A helix surface rich in alanine and leucine gives a binder little to grip: its side chains cannot form hydrogen bonds, so polar partners must come from the backbone or from charged residues nearby. Such a site, flanked by loops, lies on the MmcQ/YjbR family DNA-binding protein of a Chloroflexota bacterium, approached here with a nanobody. The structures and outcomes that follow are all predictions, with no binding measurement behind them.

Target sequence: MTDRSNGHGPSDLAAAVELAVAGLDDVERREAESAVEFARAGRVFAVVEGQSASYRLTPAVARAALGTPDTTPSQRGSDWVTFRPLTLDRFALDRAIAWLESAWRKAAT

Starting nanobody: QVQLVESGGGLVQAGGSLRLSCAASGFSLSNISMAWYRQAPGKEREWVAAIQPKDNKTKYADSVKGRFTISRDNAKNTVYLQMNSLKPEDTAVYYCYVIYMGQYWGQGTQVTVSA

Structure prediction before any mutation:
């Protein structure tokens, strides 16, 4: 069925992250050529680029995230995790949004 | 049977205005965030604006800030995009988007801005 593939863009993950960010306070959105960065108090906490989203997480949350599918360490730093889901099903959406919220909370400190 | 239906597109001269509507059915918008995306010919779909149900918080892409306004009418279960000071580079198919037990896109409405 086309519900989960009803999208008309190359990056439904980016769409989901952008929508979730709209509900977070004190976020600065910065557009670059191939990426969108989200910052809180000058600290970038999430980046969407192409088919991936990267999150700056606490060590505990990053470790847990790296134990789930489609995640890799990020070249952005040791506290960053990149998520590149092959299928953006409900569980992948939940993880993407939960990590976004976690990164946003971390950026407050 | 979640559906999103965009309307209000058309042909307009540069500097003009259009108001797009996204009517939702099968769910209530009152607790759901919505976003507008657009896709120009030969380009990837790009985020334009989003609105949250609480406090009507809004966010905009840099390319449209100050020119576009997203708003919501919960009684009509509809989200709007007021587009002012339109430029030829705003030419695109405009889509509305929600996450509600999955992700859903509308079918799109064409906006064409002539020089």
């Amino acid at each position: 069925m086309t519900d989960r593939s009803n999208g008309h863009g190359p990056s439904d993950l980016a769409a989901a992250v952008e929508l979730a960010v709209a509900g977070l306070d004190d976020v600065e959105r910065r557009e670059a050529e191939s990426a969108v960065e989200f910052a809180r108090a000058g600290r970038v906490f999430a980046v969407v680029e192409g088919q991936s989203a990267s999150y700056r997480l606490t060590p505990a949350v990053a470790r847990a995230a790296l134990g789930t599918p489609d995640t890799t360490p990020s070249q952005r730093g040791s506290d960053w995790v990149t998520f590149r889901p092959l299928t953006l099903d409900r569980f992948a959406l939940d993880r993407a949004i939960a990590w976004l919220e976690s990164a946003w909370r971390k950026a407050a400190t | 049977q979640v559906q999103l239906v965009e309307s209000g597109g058309g042909l307009v001269q540069a500097g003009g205005s259009l108001r797009l509507s996204c009517a939702a059915s099968g769910f209530s918008l009152s607790n759901i965030s919505m976003a507008w995306y657009r896709q120009a010919p030969g380009k990837e779909r790009e985020w334009v604006a989003a609105i949250q149900p609480k406090d009507n918080k809004t966010k905009y892409a840099d390319s449209v800030k100050g020119r576009f306004t997203i708003s919501r009418d919960n009684a009509k279960n509809t989200v709007y995009l007021q587009m002012n000071s339109l430029k030829p580079e705003d030419t695109a198919v405009y889509y509305c988007y929600v996450i509600y037990m999955g992700q859903y896109w509308g079918q799109g409405t064409q906006v064409t801005v002539s020089a």

Numbering is sequential along each chain and follows no antibody scheme. Initially, the binder's CDR3 and framework cover target Ala15, Ala16 and Leu19, while CDR2 reaches target Ala22, Gly23 and Asp25. Each step makes substitutions in the reference, the best binder so far, and is compared with it.

The first step is Ser33→Gly in CDR1, where the serine rests against target Leu19. The substitution is predicted to be neutral and is not kept. Glycine only grazes the leucine, which suggests that the serine contact contributes little here.

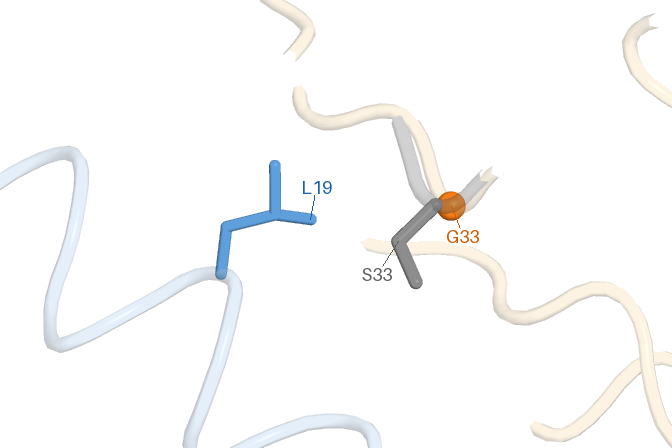
Ser33→Gly beside target Leu19, with the old side chain gray, the new one orange and target residues blue. Dashes in these pictures mark polar contacts in a single prediction; a bond that most other predictions lack is treated as absent in the text.

Met101→Gly removes a long CDR3 side chain that just brushes target Arg90. The calculation favors it, and it enters the reference. Glycine lightly touches target Arg90 and Leu93, while binder Gln103 trades its hydrogen bond to target Asp12 for bonds to the backbone of target Asn6 and Gly7. Glycine's flexibility may let the loop settle differently.

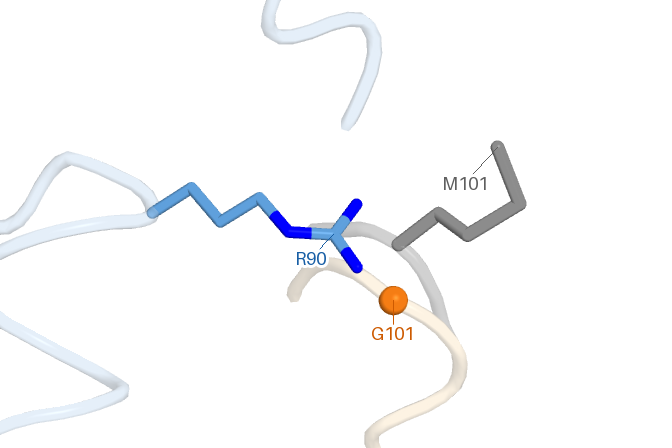
Met101→Gly near target Arg90.

Tyr97→Leu replaces a CDR3 ring that lies on target Ala15, Ala16 and Leu19 and hydrogen-bonds to the Ala16 backbone. The variant scores below the reference. Leucine still meets target Ala15 and Leu19 but loses Ala16, so hydrophobicity alone seems insufficient, and tyrosine stays.

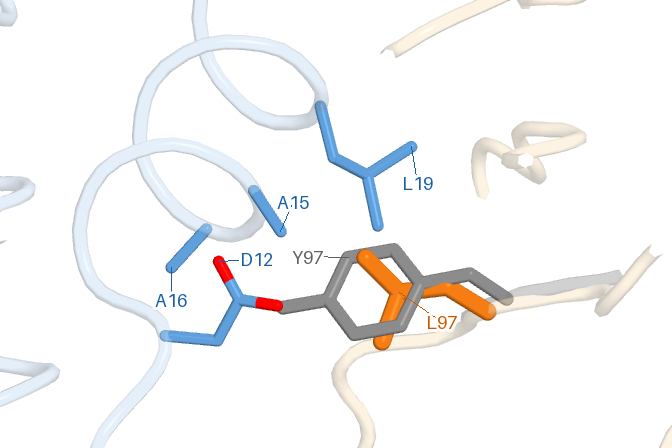
Tyr97→Leu with target Asp12, Ala15, Ala16 and Leu19.

In CDR1, Ala35→Pro alters a residue in marginal contact with target Leu19. It is predicted to be strongly deleterious and is dropped. No reliable bound arrangement emerges. Proline lacks an amide hydrogen and restricts the backbone, so it may distort the strand supporting the binding face.

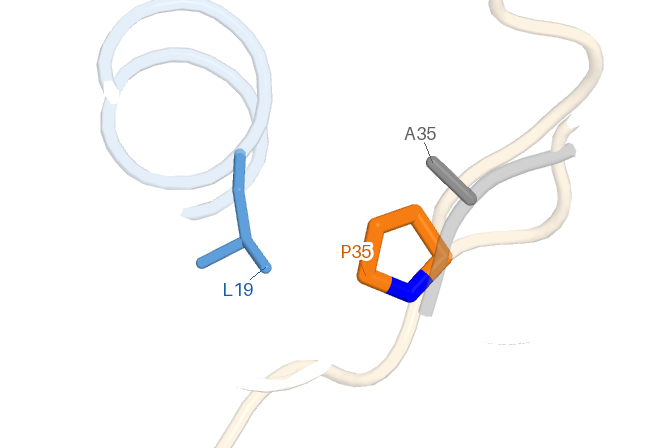
Ala35→Pro beside target Leu19.

Tyr97→Lys puts a flexible, charged chain where the ring covers target Ala15, Ala16 and Leu19. The calculation heavily disfavors it, leaving the reference unchanged. The binder cannot be placed with confidence, plausibly because burying a charge against these nonpolar residues is costly.

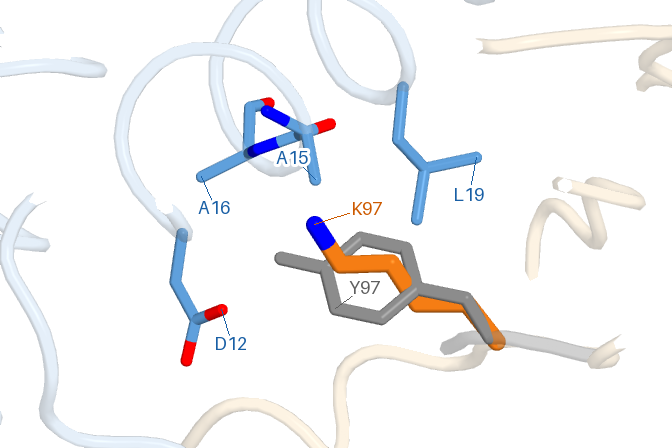
Tyr97→Lys laid onto the earlier design's pose, with target Asp12, Ala15, Ala16 and Leu19.

Gly102→Ser adds a small polar group at a CDR3 position that skims target Ser5 and Leu93. It scores about level with the reference and is set aside. Serine still grazes target Leu93, but binder Gln103 loses hydrogen bonds to target Asn6 and Gly7, hinting that those bonds are dispensable.

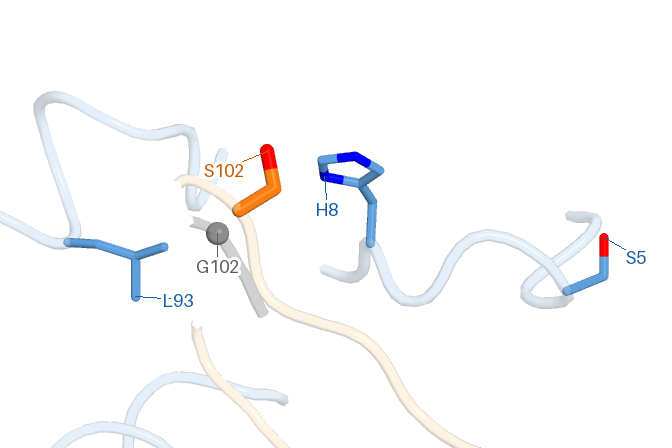
Gly102→Ser with target Ser5, His8 and Leu93.

Ser33→Asn enlarges the binder residue resting on target Leu19. The predicted effect is neutral, so serine remains. Asparagine keeps the contact and adds a hydrogen bond to that leucine's backbone. Such a bond may only repay the cost of stripping water from its partners.

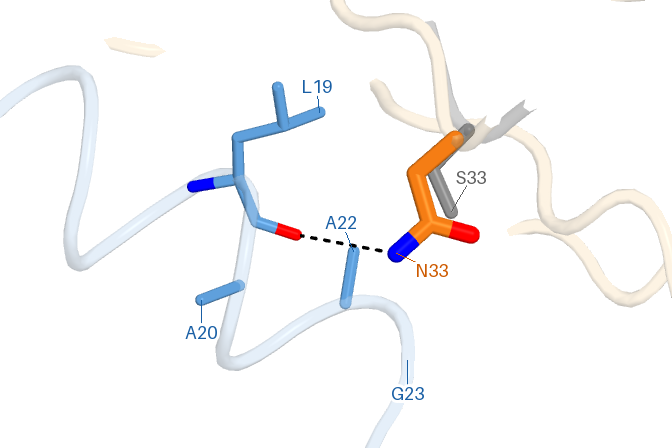
Ser33→Asn with target Leu19, Ala20, Ala22 and Gly23.

Tyr97→Phe removes only the hydroxyl from the residue that hydrogen-bonds to the backbone of target Ala16. It is disfavored by the calculation and discarded. The ring still covers target Ala15, Ala16 and Leu19, but the bond is gone, as are bonds from binder Gln103 to target Asn6 and Gly7. Since Gly102→Ser shed those Gln103 bonds without penalty, the missing hydroxyl is the likelier cause.

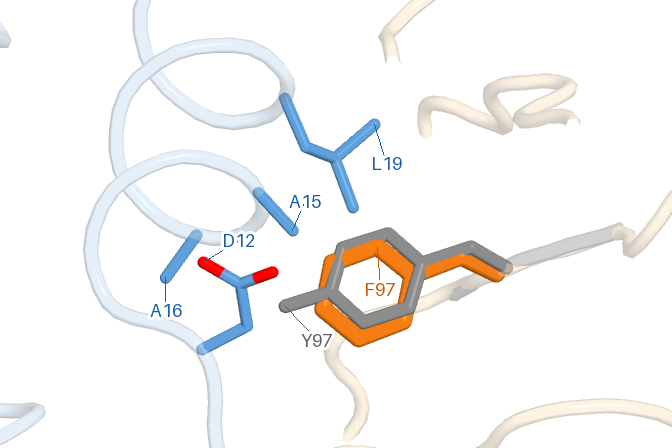
Tyr97→Phe with target Asp12, Ala15, Ala16 and Leu19.

Gly102→Leu + Gln103→Ile changes adjacent CDR3 residues. The glycine skims target Ser5 and Leu93, while the glutamine bonds to the backbone of target Asn6 and Gly7 and leans on Leu93. The pair is predicted to be beneficial, and both are carried forward. Leucine lies against target Asp89 and Arg90, and isoleucine lightly touches target Asp12, Ala15, Ala16 and Leu93. Binder Tyr97 shifts its hydrogen bond to the backbone of target Ala15, to which binder Tyr37 no longer bonds. Added nonpolar contact may outweigh the lost bonds, though neither substitution can be credited alone.

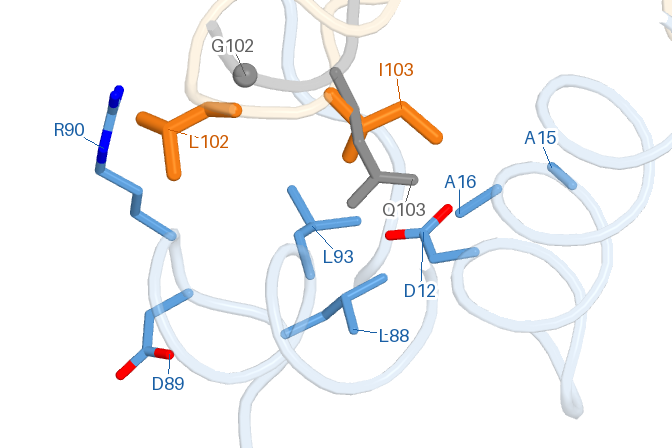
Gly102→Leu + Gln103→Ile with target Asp12, Ala15, Ala16, Asp89, Arg90 and Leu93.

Ser33→Gly returns on this new background, again removing the side chain next to target Leu19. This time it scores above the reference and is adopted. Glycine hardly reaches the leucine, but framework contacts appear: binder Tyr37 with target Pro10, binder Glu44 with target Gly9, and binder Arg45 with target Asp3. With CDR3 remodelled, the smaller residue may allow the nanobody to seat differently. A substitution's value can depend on the sequence around it.

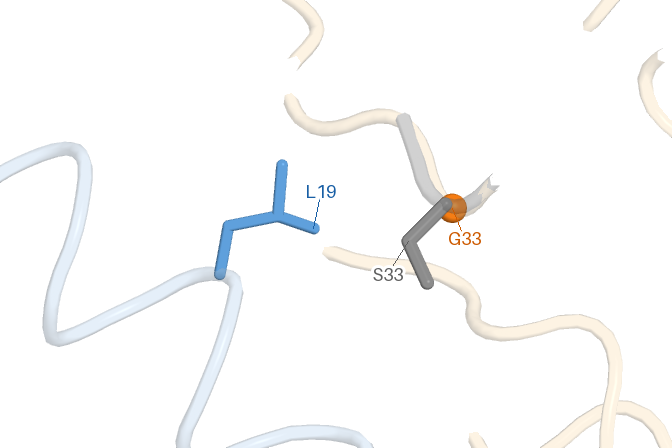
Ser33→Gly next to target Leu19.

Gly33→Trp + Tyr97→Asp adds bulk where glycine grazes target Leu19 and replaces the ring on target Ala15 and Leu19 with an acid. The variant scores far below the reference and is rejected. No dependable complex is predicted. Crowding, a buried charge or both could be responsible.

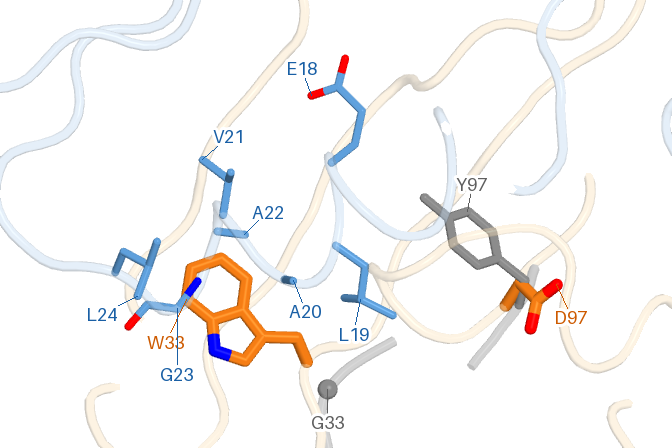
Gly33→Trp + Tyr97→Asp laid onto the earlier design's pose, with target residues Glu18 through Leu24.

Gln52→Met + Asn56→Lys alters CDR2. The glutamine contacts target Ala22 and Gly23 and bonds to the Leu19 backbone, whereas the asparagine has no lasting partner. Together they are predicted to be neutral, and neither is kept. Methionine preserves the packing without the bond, and lysine stays unengaged, suggesting that covering this patch matters more than bonding to it.

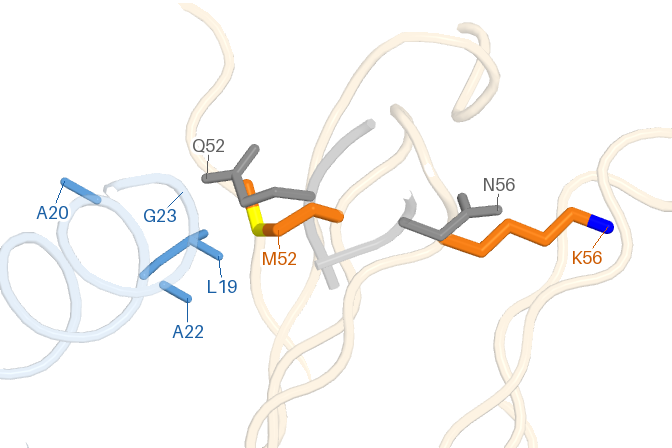
Gln52→Met + Asn56→Lys with target Leu19, Ala20, Ala22 and Gly23.

Lys54→His + Tyr97→Asp changes a CDR2 residue without stable target contact and the ring that covers target Ala15 and Leu19. The calculation strongly disfavors the combination, so the reference stands. The binding mode is too uncertain to describe. Aspartate is the likelier cause given the other results at binder position 97, although it is not tested alone.

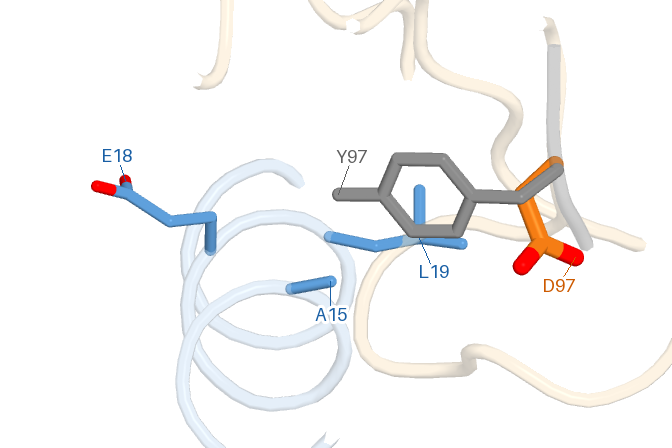
Tyr97→Asp laid onto the earlier design's pose, with target Ala15, Glu18 and Leu19.

Ala50→Gln + Ile51→Leu affects CDR2 residues that both brush target Leu19, with the alanine also near target Ala22. This step is predicted to be severely deleterious and is abandoned. Glutamine contacts target Ala22 and bonds to the Glu18 backbone, while leucine makes no lasting contact. Binder Arg45 loses its salt bridge to target Asp3. The larger glutamine may push the binder out of position, but the two effects cannot be separated.

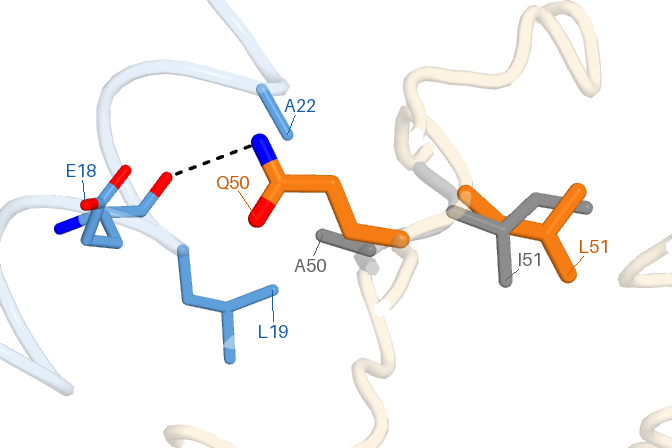
Ala50→Gln + Ile51→Leu with target Glu18, Leu19 and Ala22.

Tyr100→Arg swaps a CDR3 residue that has no persistent target contact. It scores much like the reference and is not retained. Arginine finds no partner either. Binder Arg45 again loses its salt bridge to target Asp3, so that loss alone probably does not explain the preceding result.

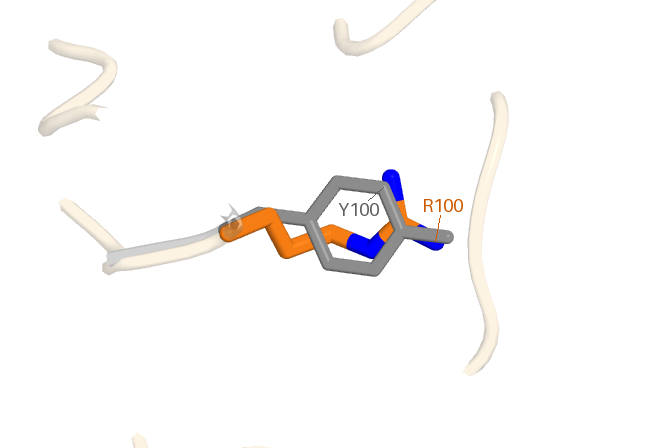
Tyr100→Arg, with no target residue close enough to draw.

Asn31→Ile makes a CDR1 residue with no regular target partner hydrophobic. The calculation is indifferent, and asparagine stays. Isoleucine also remains unengaged. Framework contacts with target Asp3, Gly9 and Pro10 slip while binder Arg45 bonds to target Ser11, suggesting that this edge of the interface is adaptable.

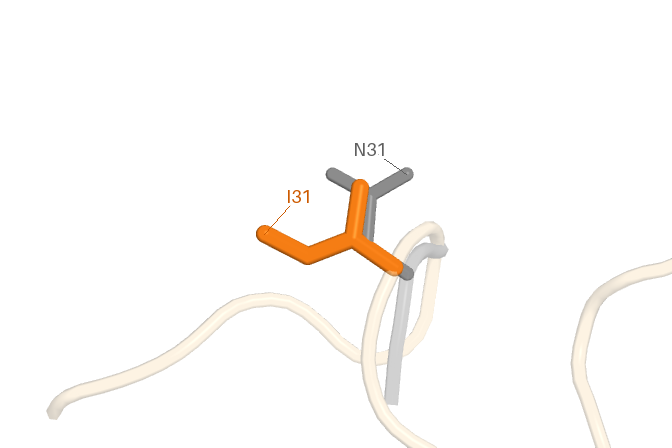
Asn31→Ile, with no target residue near enough to show.

Gln52→Ser + Tyr97→Lys shortens the residue over target Ala22 and Gly23 and replaces the ring on target Ala15 and Leu19. The pair scores far below the reference and is not adopted. No credible binding geometry results. Lysine alone had a similar effect earlier, so it probably suffices, and the serine's contribution is unknown.

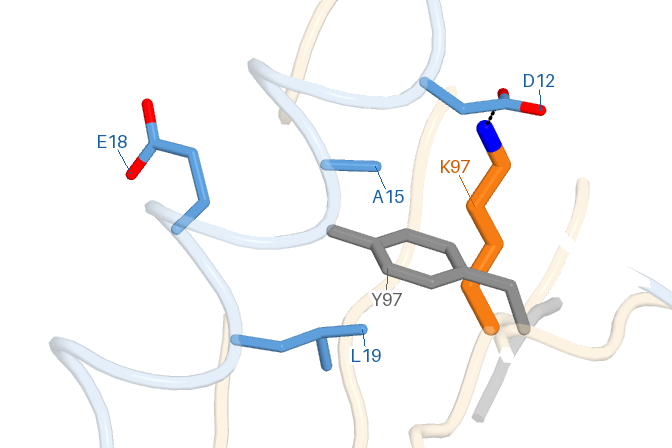
Tyr97→Lys with target Asp12, Ala15, Glu18 and Leu19.

The best design carries Ser33→Gly + Met101→Gly + Gly102→Leu + Gln103→Ile. It scores far above the starting nanobody, and its interface is predicted with confidence.

Final nanobody: QVQLVESGGGLVQAGGSLRLSCAASGFSLSNIGMAWYRQAPGKEREWVAAIQPKDNKTKYADSVKGRFTISRDNAKNTVYLQMNSLKPEDTAVYYCYVIYGLIYWGQGTQVTVSA

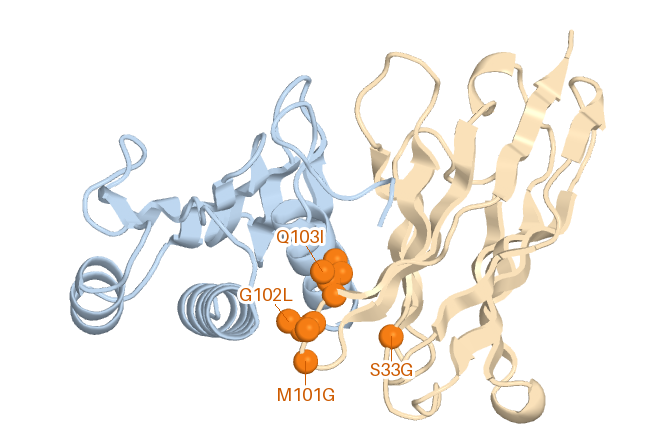
The final complex, with the target pale blue, the binder pale orange and side chains that differ from the start as orange spheres.

Against this target, the predictions favor above all a tyrosine at binder position 97, its ring covering target Ala15 and Leu19 and its hydroxyl apparently bonding to the helix backbone. Binder Tyr37, Ile99 and Trp105 extend the nonpolar contact, binder Gln52 covers target Ala22 and Gly23, and binder Arg45 and Lys57 pair with target aspartates. Of these supporting residues only Gln52 is varied, and methionine appears tolerable there.

The calculation also favors glycine at binder position 101, the hydrophobic pair Leu102 and Ile103, and glycine at 33 once that CDR3 is in place. Substitutions at the unengaged binder positions 31, 56 and 100 bring no predicted gain. The changes to avoid are a charge or the loss of the ring or hydroxyl at 97, proline at 35, and glutamine at 50 combined with leucine at 51. Overall, close nonpolar contact around a well-placed tyrosine seems to matter more to predicted binding than extra hydrogen bonds.